Scientist: The target is a rhodanese-like sulfurtransferase from Clostridia, possibly just one domain, and the binder is a nanobody.

Target: MQIEMVTKEELLTMLNNLDVIVLNVLPRDWYEQAHIKGSISIPLEELPNHLNCLSKDKLIITYCASYECTSCIEAAELLANYGFNVKVYRGGTKEWIEAGLPWESST

Starting binder: QVQLVESGGGLVQAGGTLKLSCAASGSISHFYRRAWYRQAPGKQRELVASILGDGMTFYADSVKGRFTISKDNAENTLYLRMNSLKPEDTAVYYCKASTTEGRVIYLYWGQGTQVTVSS

Co-folded model of the target and the binder:
């Protein structure tokens, strides 16, 4: 199986695209503290039970905390196995915030 | 391309020990992550243990203290030593490997090896 990665620059161009879902797969409390602007929260362990919330007609971009975090890759593999169109942003919340890119807190 | 072949499965009595091997072949420059998964009949495939390229390991709570993941980089072989086996460890065990090249993540699965633990 092959899964493409996107850069932070490419992801930035996609934030206002209604055909793109940016998916945070960290625990919900991590999402609430900091997340990429406009991204949604489905923790990796909950993802098999929430596939009906995602559209197969959209591009899904998974991300997690940092380059060392593997949760975004595991989520992307699961989604690809169910026929979703998926890519990975590996830089995560850490790279995104350090680069001064748009992020939000729900807390 | 990478091929993964598991071996070392079989029938063992409860309390017994098995050692699984996963031989990797093909053009591989670097494994980012390797792992063992298992799937019991009628259940979802679950992570058992993983090892990163730097040697850091993770274990599922159900096997922690009983199972040990290791690797032999010289022969591209991944191991799972399973001690104190229980009937609930009965499953097909799968080897998984993850690599990157450029902007692409490559994921490889073995075909599995059966482990059966009798009471």
């Amino acid at each position: 199986m092959q899964i493409e990665m996107v850069t932070k620059e490419e992801l930035l161009t996609m934030l206002n695209n209604l055909d793109v879902i940016v998916l945070n797969v960290l625990p919900r409390d991590w999402y609430e503290q900091a997340h990429i602007k406009g991204s949604i929260s489905i923790p990796l362990e909950e993802l098999p039970n929430h596939l009906n919330c995602l559209s197969k007609d959209k591009l899904i971009i998974t991300y997690c905390a940092s380059y060392e975090c593997t949760s975004c890759i595991e989520a992307a593999e699961l989604l690809a196995n169910y026929g979703f169109n998926v890519k990975v942003y590996r830089g995560g919340t850490k790279e995104w915030i350090e680069a001064g890119l748009p992020w939000e807190s729900s807390t | 391309q990478v091929q993964l072949v598991e071996s070392g499965g079989g029938l063992v009595q409860a309390g017994g020990t098995l050692k699984l091997s996963c031989a990797a072949s093909g053009s591989i420059s670097h494994f980012y992550r390797r792992a063992w998964y298992r799937q019991a009949p009628g259940k979802q495939r679950e992570l058992v243990a993983s090892i990163l390229g730097d040697g850091m390991t993770f274990y599922a709570d159900s096997v922690k203290g009983r199972f040990t993941i290791s690797k032999d980089n010289a022969e591209n072989t991944l191991y799972l030593r399973m001690n104190s086996l229980k009937p609930e460890d009965t499953a097909v065990y799968y080897c998984k490997a993850s690599t990157t090249e450029g902007r692409v993540i490559y994921l490889y699965w073995g075909q599995g090896t059966q482990v059966t633990v009798s009471s």

Where is the site?

Colleague: It spans the target's N-terminal strand, from Met1, and a helical face bearing Thr70, Ile73, Glu74 and Glu77. The nanobody meets it with CDR1 and CDR3, numbered sequentially rather than by an antibody scheme. All structures and outcomes here are computed predictions, plausible estimates rather than measured results.

Scientist: Our best design so far is the reference, initially the starting binder. How would it fare with Thr100Arg and Val104Ile in CDR3?

Colleague: Likely on par. Arg100 trades a glancing contact with target Arg90 for packing against target Met5. Ile104 keeps target Gln2 and reaches Glu4, but binder Ile105 loses target Val88.

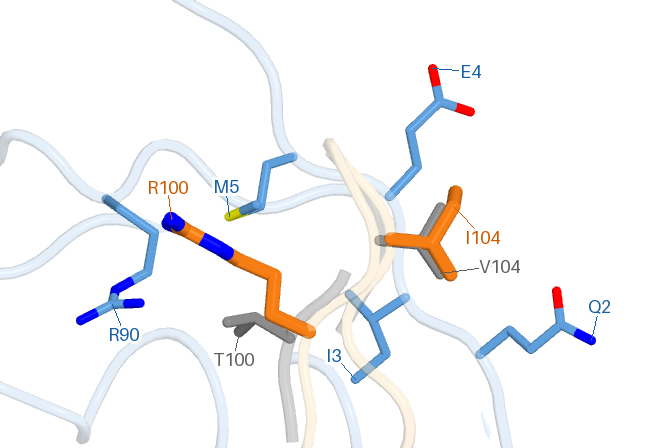
Thr100Arg and Val104Ile near target Gln2, Glu4, Met5 and Arg90, with old side chains gray, new ones orange and target residues blue. Here and below, any dashes link polar atoms that lie close in one sampled model; the text follows the consensus of the predictions, so the two can differ.

Scientist: Is the Ile105Thr variant tighter or looser?

Colleague: Far looser, by prediction, with no reliable pose. Ile105 hydrogen-bonds backbone to backbone with target Ile3 and nestles among target Ile3, Met5, Ile73 and Val88. A smaller, polar threonine probably suits that greasy patch poorly.

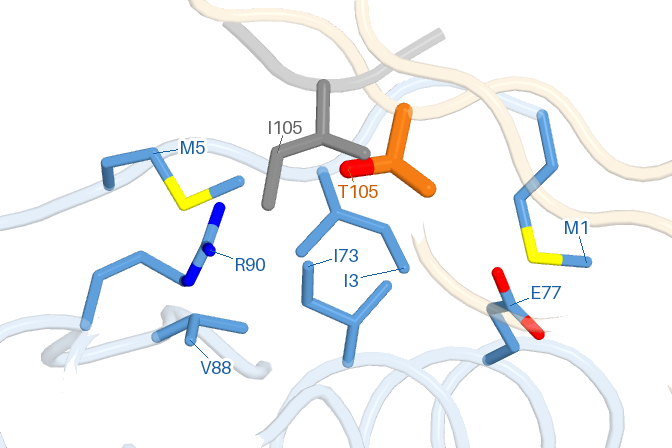
Ile105Thr near target Ile3, Met5, Ile73 and Val88.

Scientist: What do Arg103Asn and Leu107His do to binding strength?

Colleague: Predicted strength drops sharply, and the model cannot place the binder confidently. In the reference, Arg103 has a salt bridge to target Glu10 and a backbone bond to Met5, while Leu107 lies against target Met1 and Glu77. Losing either the charge or the hydrophobic packing could be responsible.

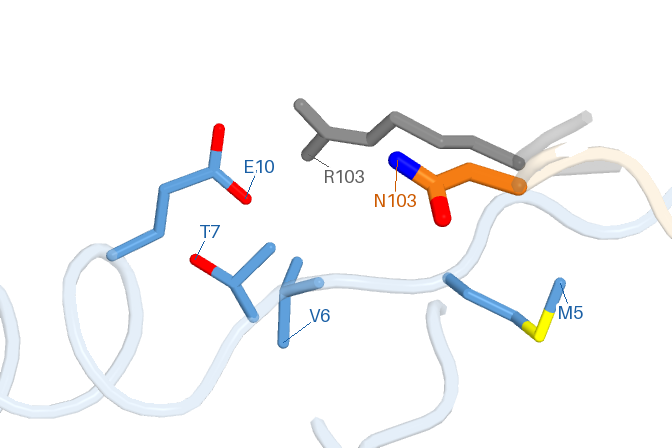
Arg103Asn, laid onto the reference pose, near target Met5 and Glu10.

Scientist: True or false: Arg33Asn with Val104Ile would outperform the reference.

Colleague: False, it is predicted to underperform. In CDR1, Arg33 rests on target Thr70 and Glu74, whereas the short, neutral asparagine only grazes Thr70. Ile104 again adds target Glu4. I suspect position 33, though this pair cannot prove it.

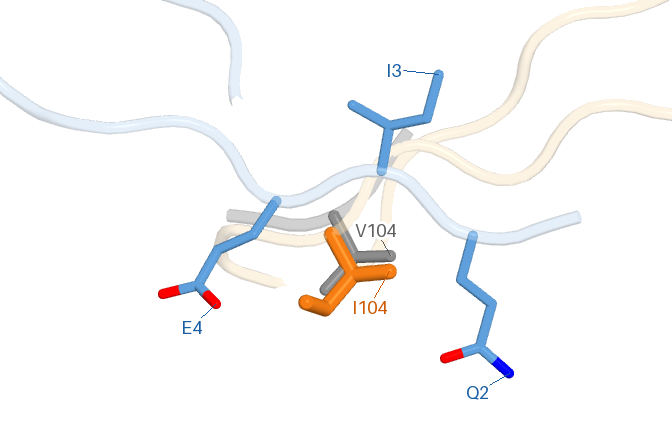
Val104Ile near target Gln2, Ile3 and Glu4.

Scientist: How would a binder carrying Arg103Phe alone fare?

Colleague: Likely far worse, with no trustworthy pose. Phenylalanine cannot replace arginine's salt bridge to target Glu10, and a bulky nonpolar ring may be unwelcome beside that acid.

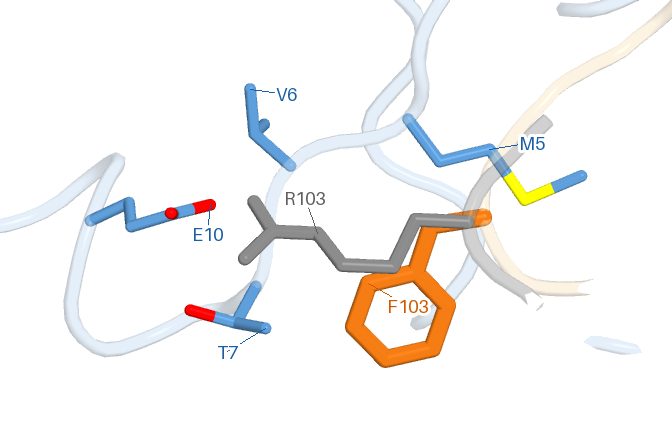
Arg103Phe near target Met5, Thr7 and Glu10.

Scientist: Is Ile105Val tighter or looser?

Colleague: Much looser in the prediction, again without a settled pose. Valine is hydrophobic but one carbon shorter, so filling the space between target Met5, Ile73 and Val88 seems to take size as well.

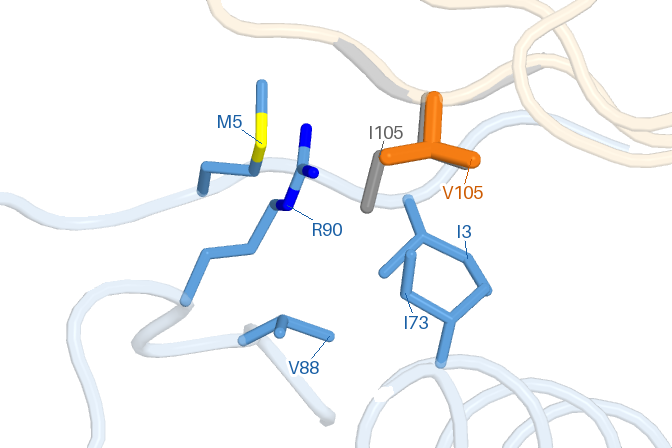
Ile105Val near target Met5, Ile73 and Val88.

Scientist: What is the impact of Tyr32His with Arg103Leu?

Colleague: Computed binding strength falls steeply, and no convincing complex emerges. Tyr32 in CDR1 covers target Thr70, Ile73 and Arg90, and histidine is smaller and more polar. Leucine cannot pair with target Glu10. Their effects cannot be separated.

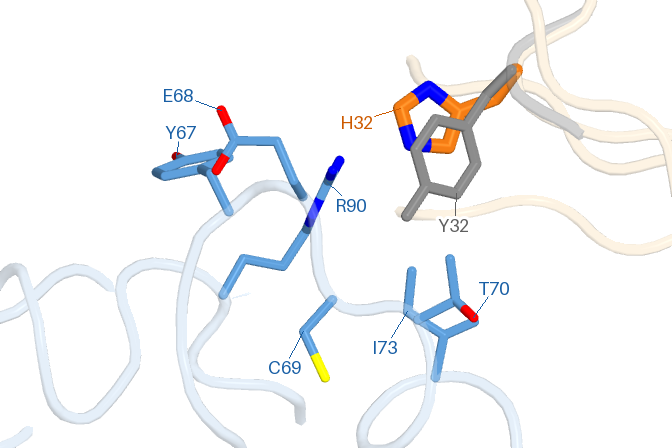
Tyr32His, laid onto the reference pose, near target Thr70, Ile73 and Arg90.

Scientist: True or false: Thr100Glu would beat the reference.

Colleague: True, the prediction puts it ahead. Threonine only brushes target Arg90. Glutamate forms a salt bridge with it, hydrogen-bonds to target Tyr67 and packs against Met5. That complementary charge plausibly outweighs Ile105 slipping off target Val88. This variant becomes the reference.

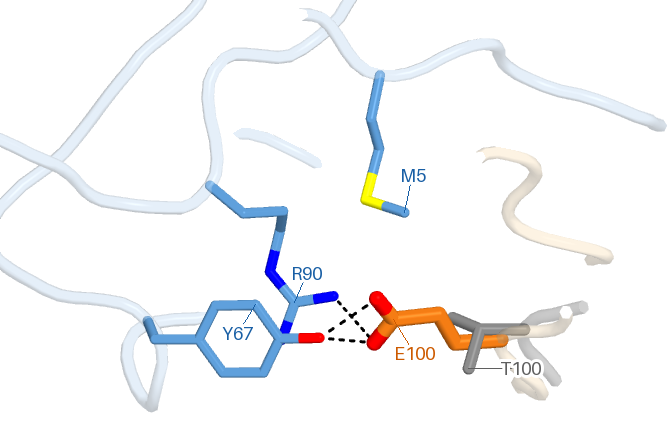
Thr100Glu near target Met5, Tyr67 and Arg90.

Scientist: How would it fare with Glu100Lys and Val104Ile?

Colleague: Likely worse. Lys100 still touches target Met5 but loses the bonds to Tyr67 and Arg90. Ile104 reaches target Glu4, and binder Tyr32 picks up Arg90. The charge reversal is the probable cost, though it is not isolated.

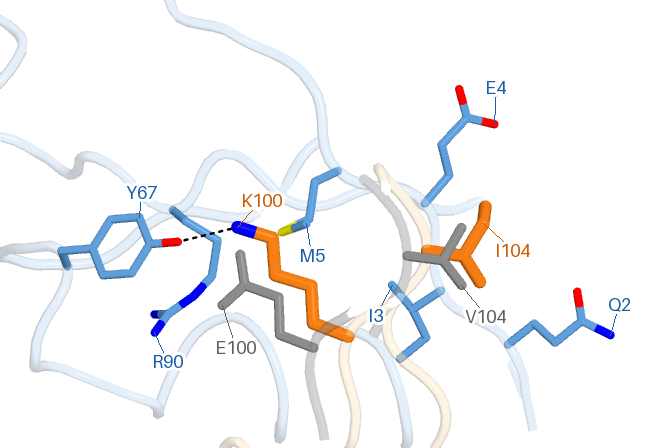
Glu100Lys and Val104Ile near target Glu4, Met5, Tyr67 and Arg90.

Scientist: Does Val104Thr bind more tightly or more loosely?

Colleague: Neither; predicted affinity roughly matches the reference. Threonine keeps valine's contact with target Gln2 and adds a hydrogen bond to Glu4. Such a bond may merely replace one to water.

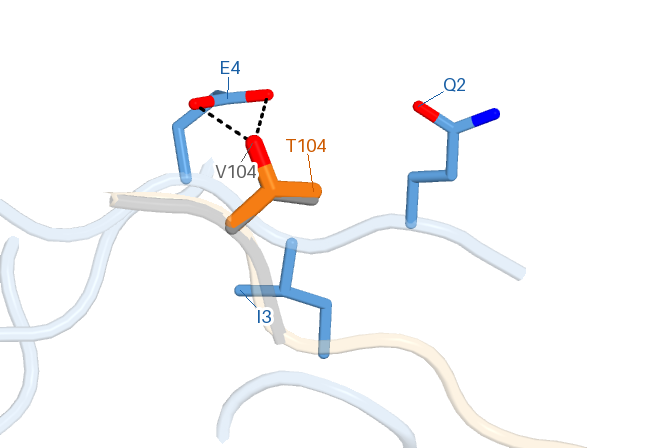
Val104Thr near target Gln2 and Glu4.

Scientist: How does Leu107Phe affect binding strength?

Colleague: It decreases in the model. The ring keeps leucine's backbone bond to target Met1 and its packing on Met1, Ile73 and Glu77, and adds Ile3. However, framework Trp109 loses its hydrogen bond to target Glu77, and binder Tyr32 takes over target Thr70 from Arg33. The extra bulk may disturb its neighbors.

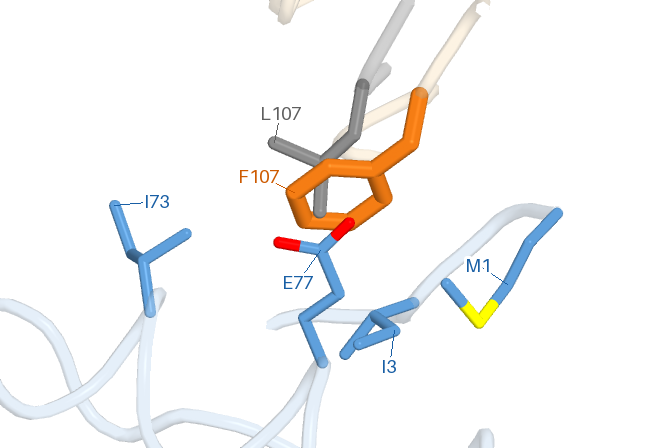
Leu107Phe near target Met1, Ile3, Ile73 and Glu77.

Scientist: True or false: Tyr32Ile with Lys96Ile would come out ahead.

Colleague: False, it is expected to fall far behind. Ile32 keeps target Ile73 and adds Thr70, but position 96 in CDR3 loses its salt bridge to target Glu77 and only skims Asn81. Binder Arg33 pairs with Glu77 instead, while Trp109 lets go of it. Removing the lysine may be the main cost.

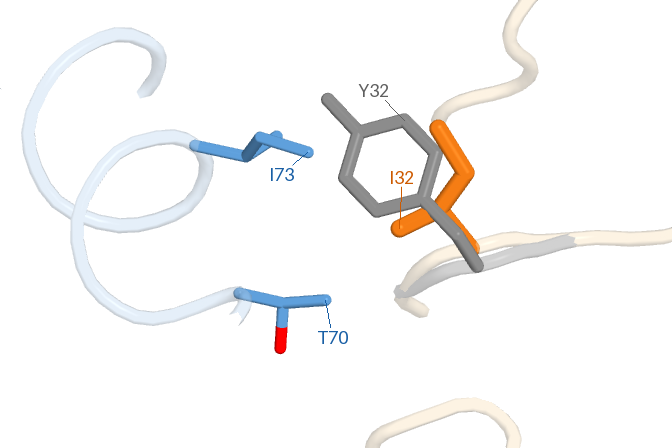
Tyr32Ile near target Thr70 and Ile73, with the old binder laid onto the new pose.

Scientist: How would Arg33Lys with Glu100Thr fare?

Colleague: Likely about the same. Lys33 preserves the salt bridge that Arg33 makes to target Glu74 in this reference, and adds a hydrogen bond to Thr70. Thr100 gives up target Tyr67 and Arg90, while Ile105 regains Val88. Gains and losses may cancel.

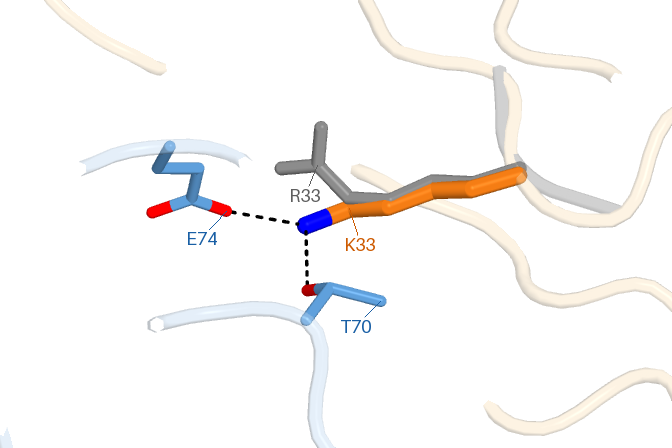
Arg33Lys near target Thr70 and Glu74.

Scientist: Is Tyr32Ile with Leu107Phe tighter or looser?

Colleague: Tighter, by prediction. Where Tyr32 touches only target Ile73, Ile32 also meets Arg90. Phe107 adds target Ile3, Ile105 regains Val88, and Leu52 in CDR2 settles against target Thr70. Since Phe107 alone does worse, the smaller residue at 32 may let the interface accommodate it. Both join Glu100 in the new reference.

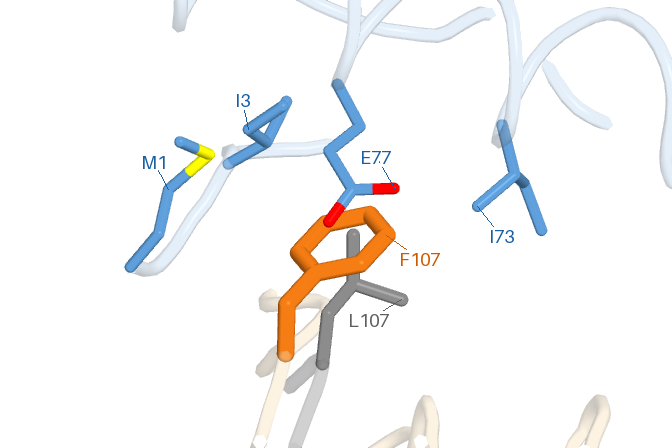
Leu107Phe near target Met1, Ile3, Ile73 and Glu77.

Scientist: What does Asp54His do to binding strength?

Colleague: Predicted strength is essentially unaffected. Asp54 in CDR2 has no consistent partner, while histidine touches target Glu68, and binder Arg33 returns to target Thr70. These contacts seem to add little.

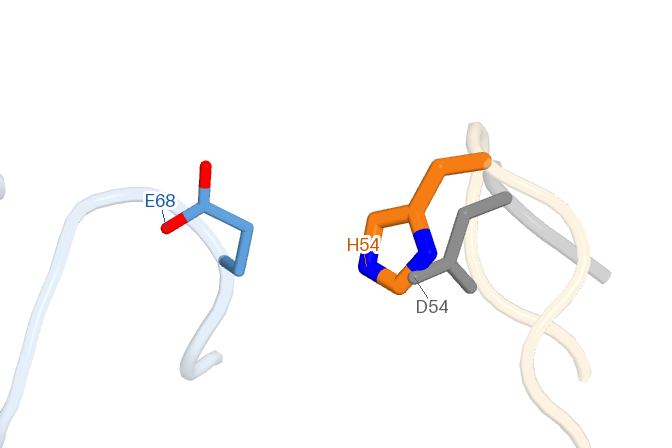
Asp54His near target Glu68.

Scientist: True or false: Ile105Phe would outperform the reference.

Colleague: False, the model has it underperforming. The ring keeps isoleucine's contacts and reaches target Arg90, but Ile32 loses Arg90 and Phe107 loses its backbone bond to target Met1. It probably overfills the space.

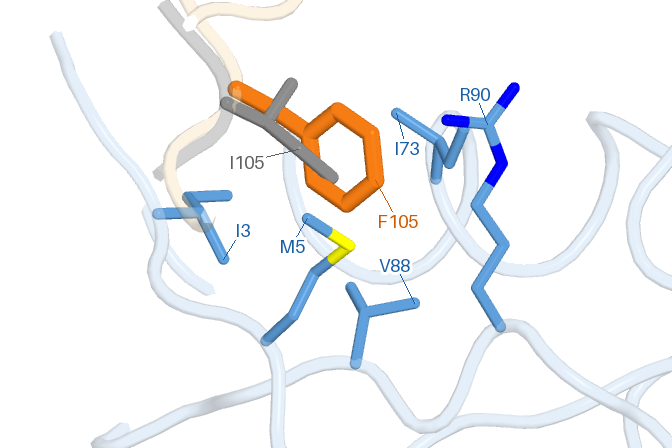
Ile105Phe near target Met5, Ile73, Val88 and Arg90.

Scientist: How would the binder fare with Arg33His?

Colleague: Likely worse. The salt bridge to target Glu74 disappears, leaving only a faint touch on Thr70. Histidine is shorter and mostly neutral, so with the asparagine and lysine variants this suggests a need for a long, positive side chain.

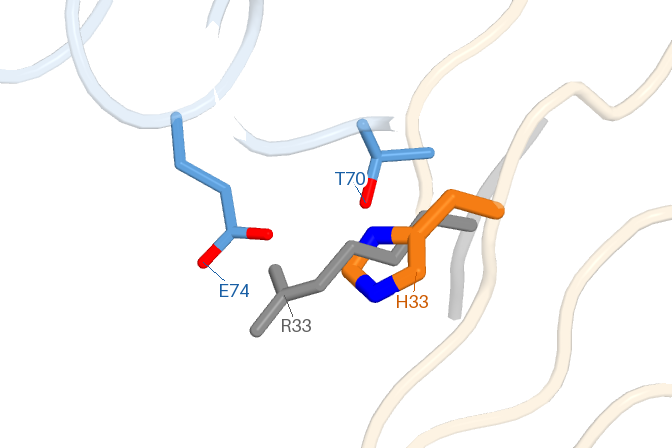
Arg33His near target Thr70 and Glu74.

Scientist: Is Leu52Lys with Arg103His tighter or looser?

Colleague: Neither; computed affinity is about level. His103 keeps the backbone pairing with target Met5 but loses a further hydrogen bond there and the Glu10 salt bridge. Lys52 retains target Thr70 and bonds to the backbone of Glu68, perhaps compensating. That salt bridge is apparently dispensable in this setting.

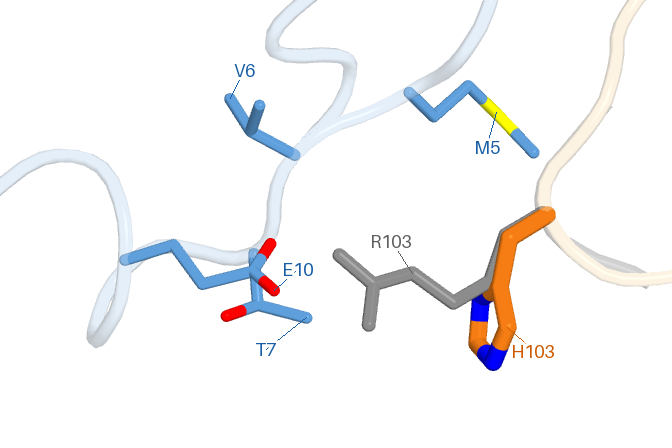
Arg103His near target Met5 and Glu10.

Scientist: What is the impact of Ile32Ala?

Colleague: Predicted binding strength drops greatly. Isoleucine leans on target Ile73 and Arg90, whereas alanine makes no lasting contact. A methyl group seems too small to bridge the gap.

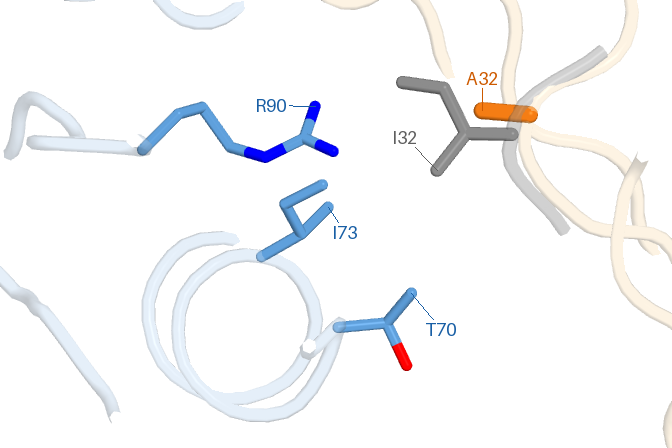
Ile32Ala near target Thr70, Ile73 and Arg90.

Scientist: Which design is best overall?

Colleague: The one carrying Tyr32Ile, Thr100Glu and Leu107Phe. It is predicted to bind far better than the start, with moderate confidence in its interface.

Final binder: QVQLVESGGGLVQAGGTLKLSCAASGSISHFIRRAWYRQAPGKQRELVASILGDGMTFYADSVKGRFTISKDNAENTLYLRMNSLKPEDTAVYYCKASTEEGRVIYFYWGQGTQVTVSS

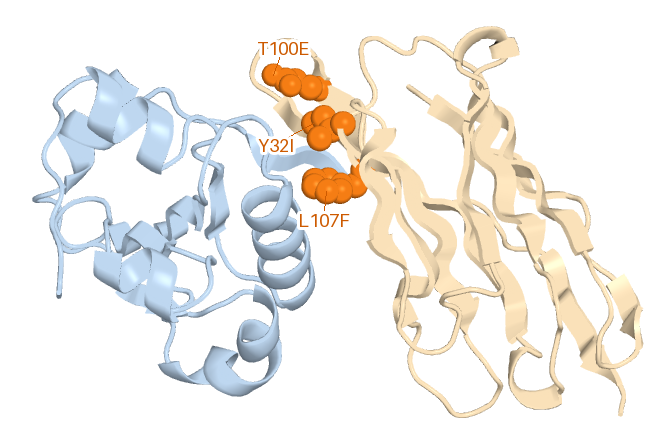
The whole final complex, with the target pale blue, the binder pale orange and side chains that differ from the start as orange spheres.

Scientist: So what does this target want from a binder?

Colleague: The predictions favor a CDR3 whose backbone at 103, 105 and 107 pairs with target Met5, Ile3 and Met1. Around target Ile73, they favor fitted hydrophobic side chains: isoleucine at binder positions 105 and 32, and phenylalanine at 107 when Ile32 accompanies it.

They also favor matched charges: binder Glu100 against target Arg90, arginine or perhaps lysine at 33 against target Glu74, Lys96 against target Glu77, and Arg103 against target Glu10, although histidine at 103 is tolerated alongside Lys52. Binder positions 54 and 104 look permissive. The predictions argue against shrinking or enlarging Ile105, alanine at 32, short neutral residues at 33, phenylalanine at 103 and, less certainly, removing the charge at 96.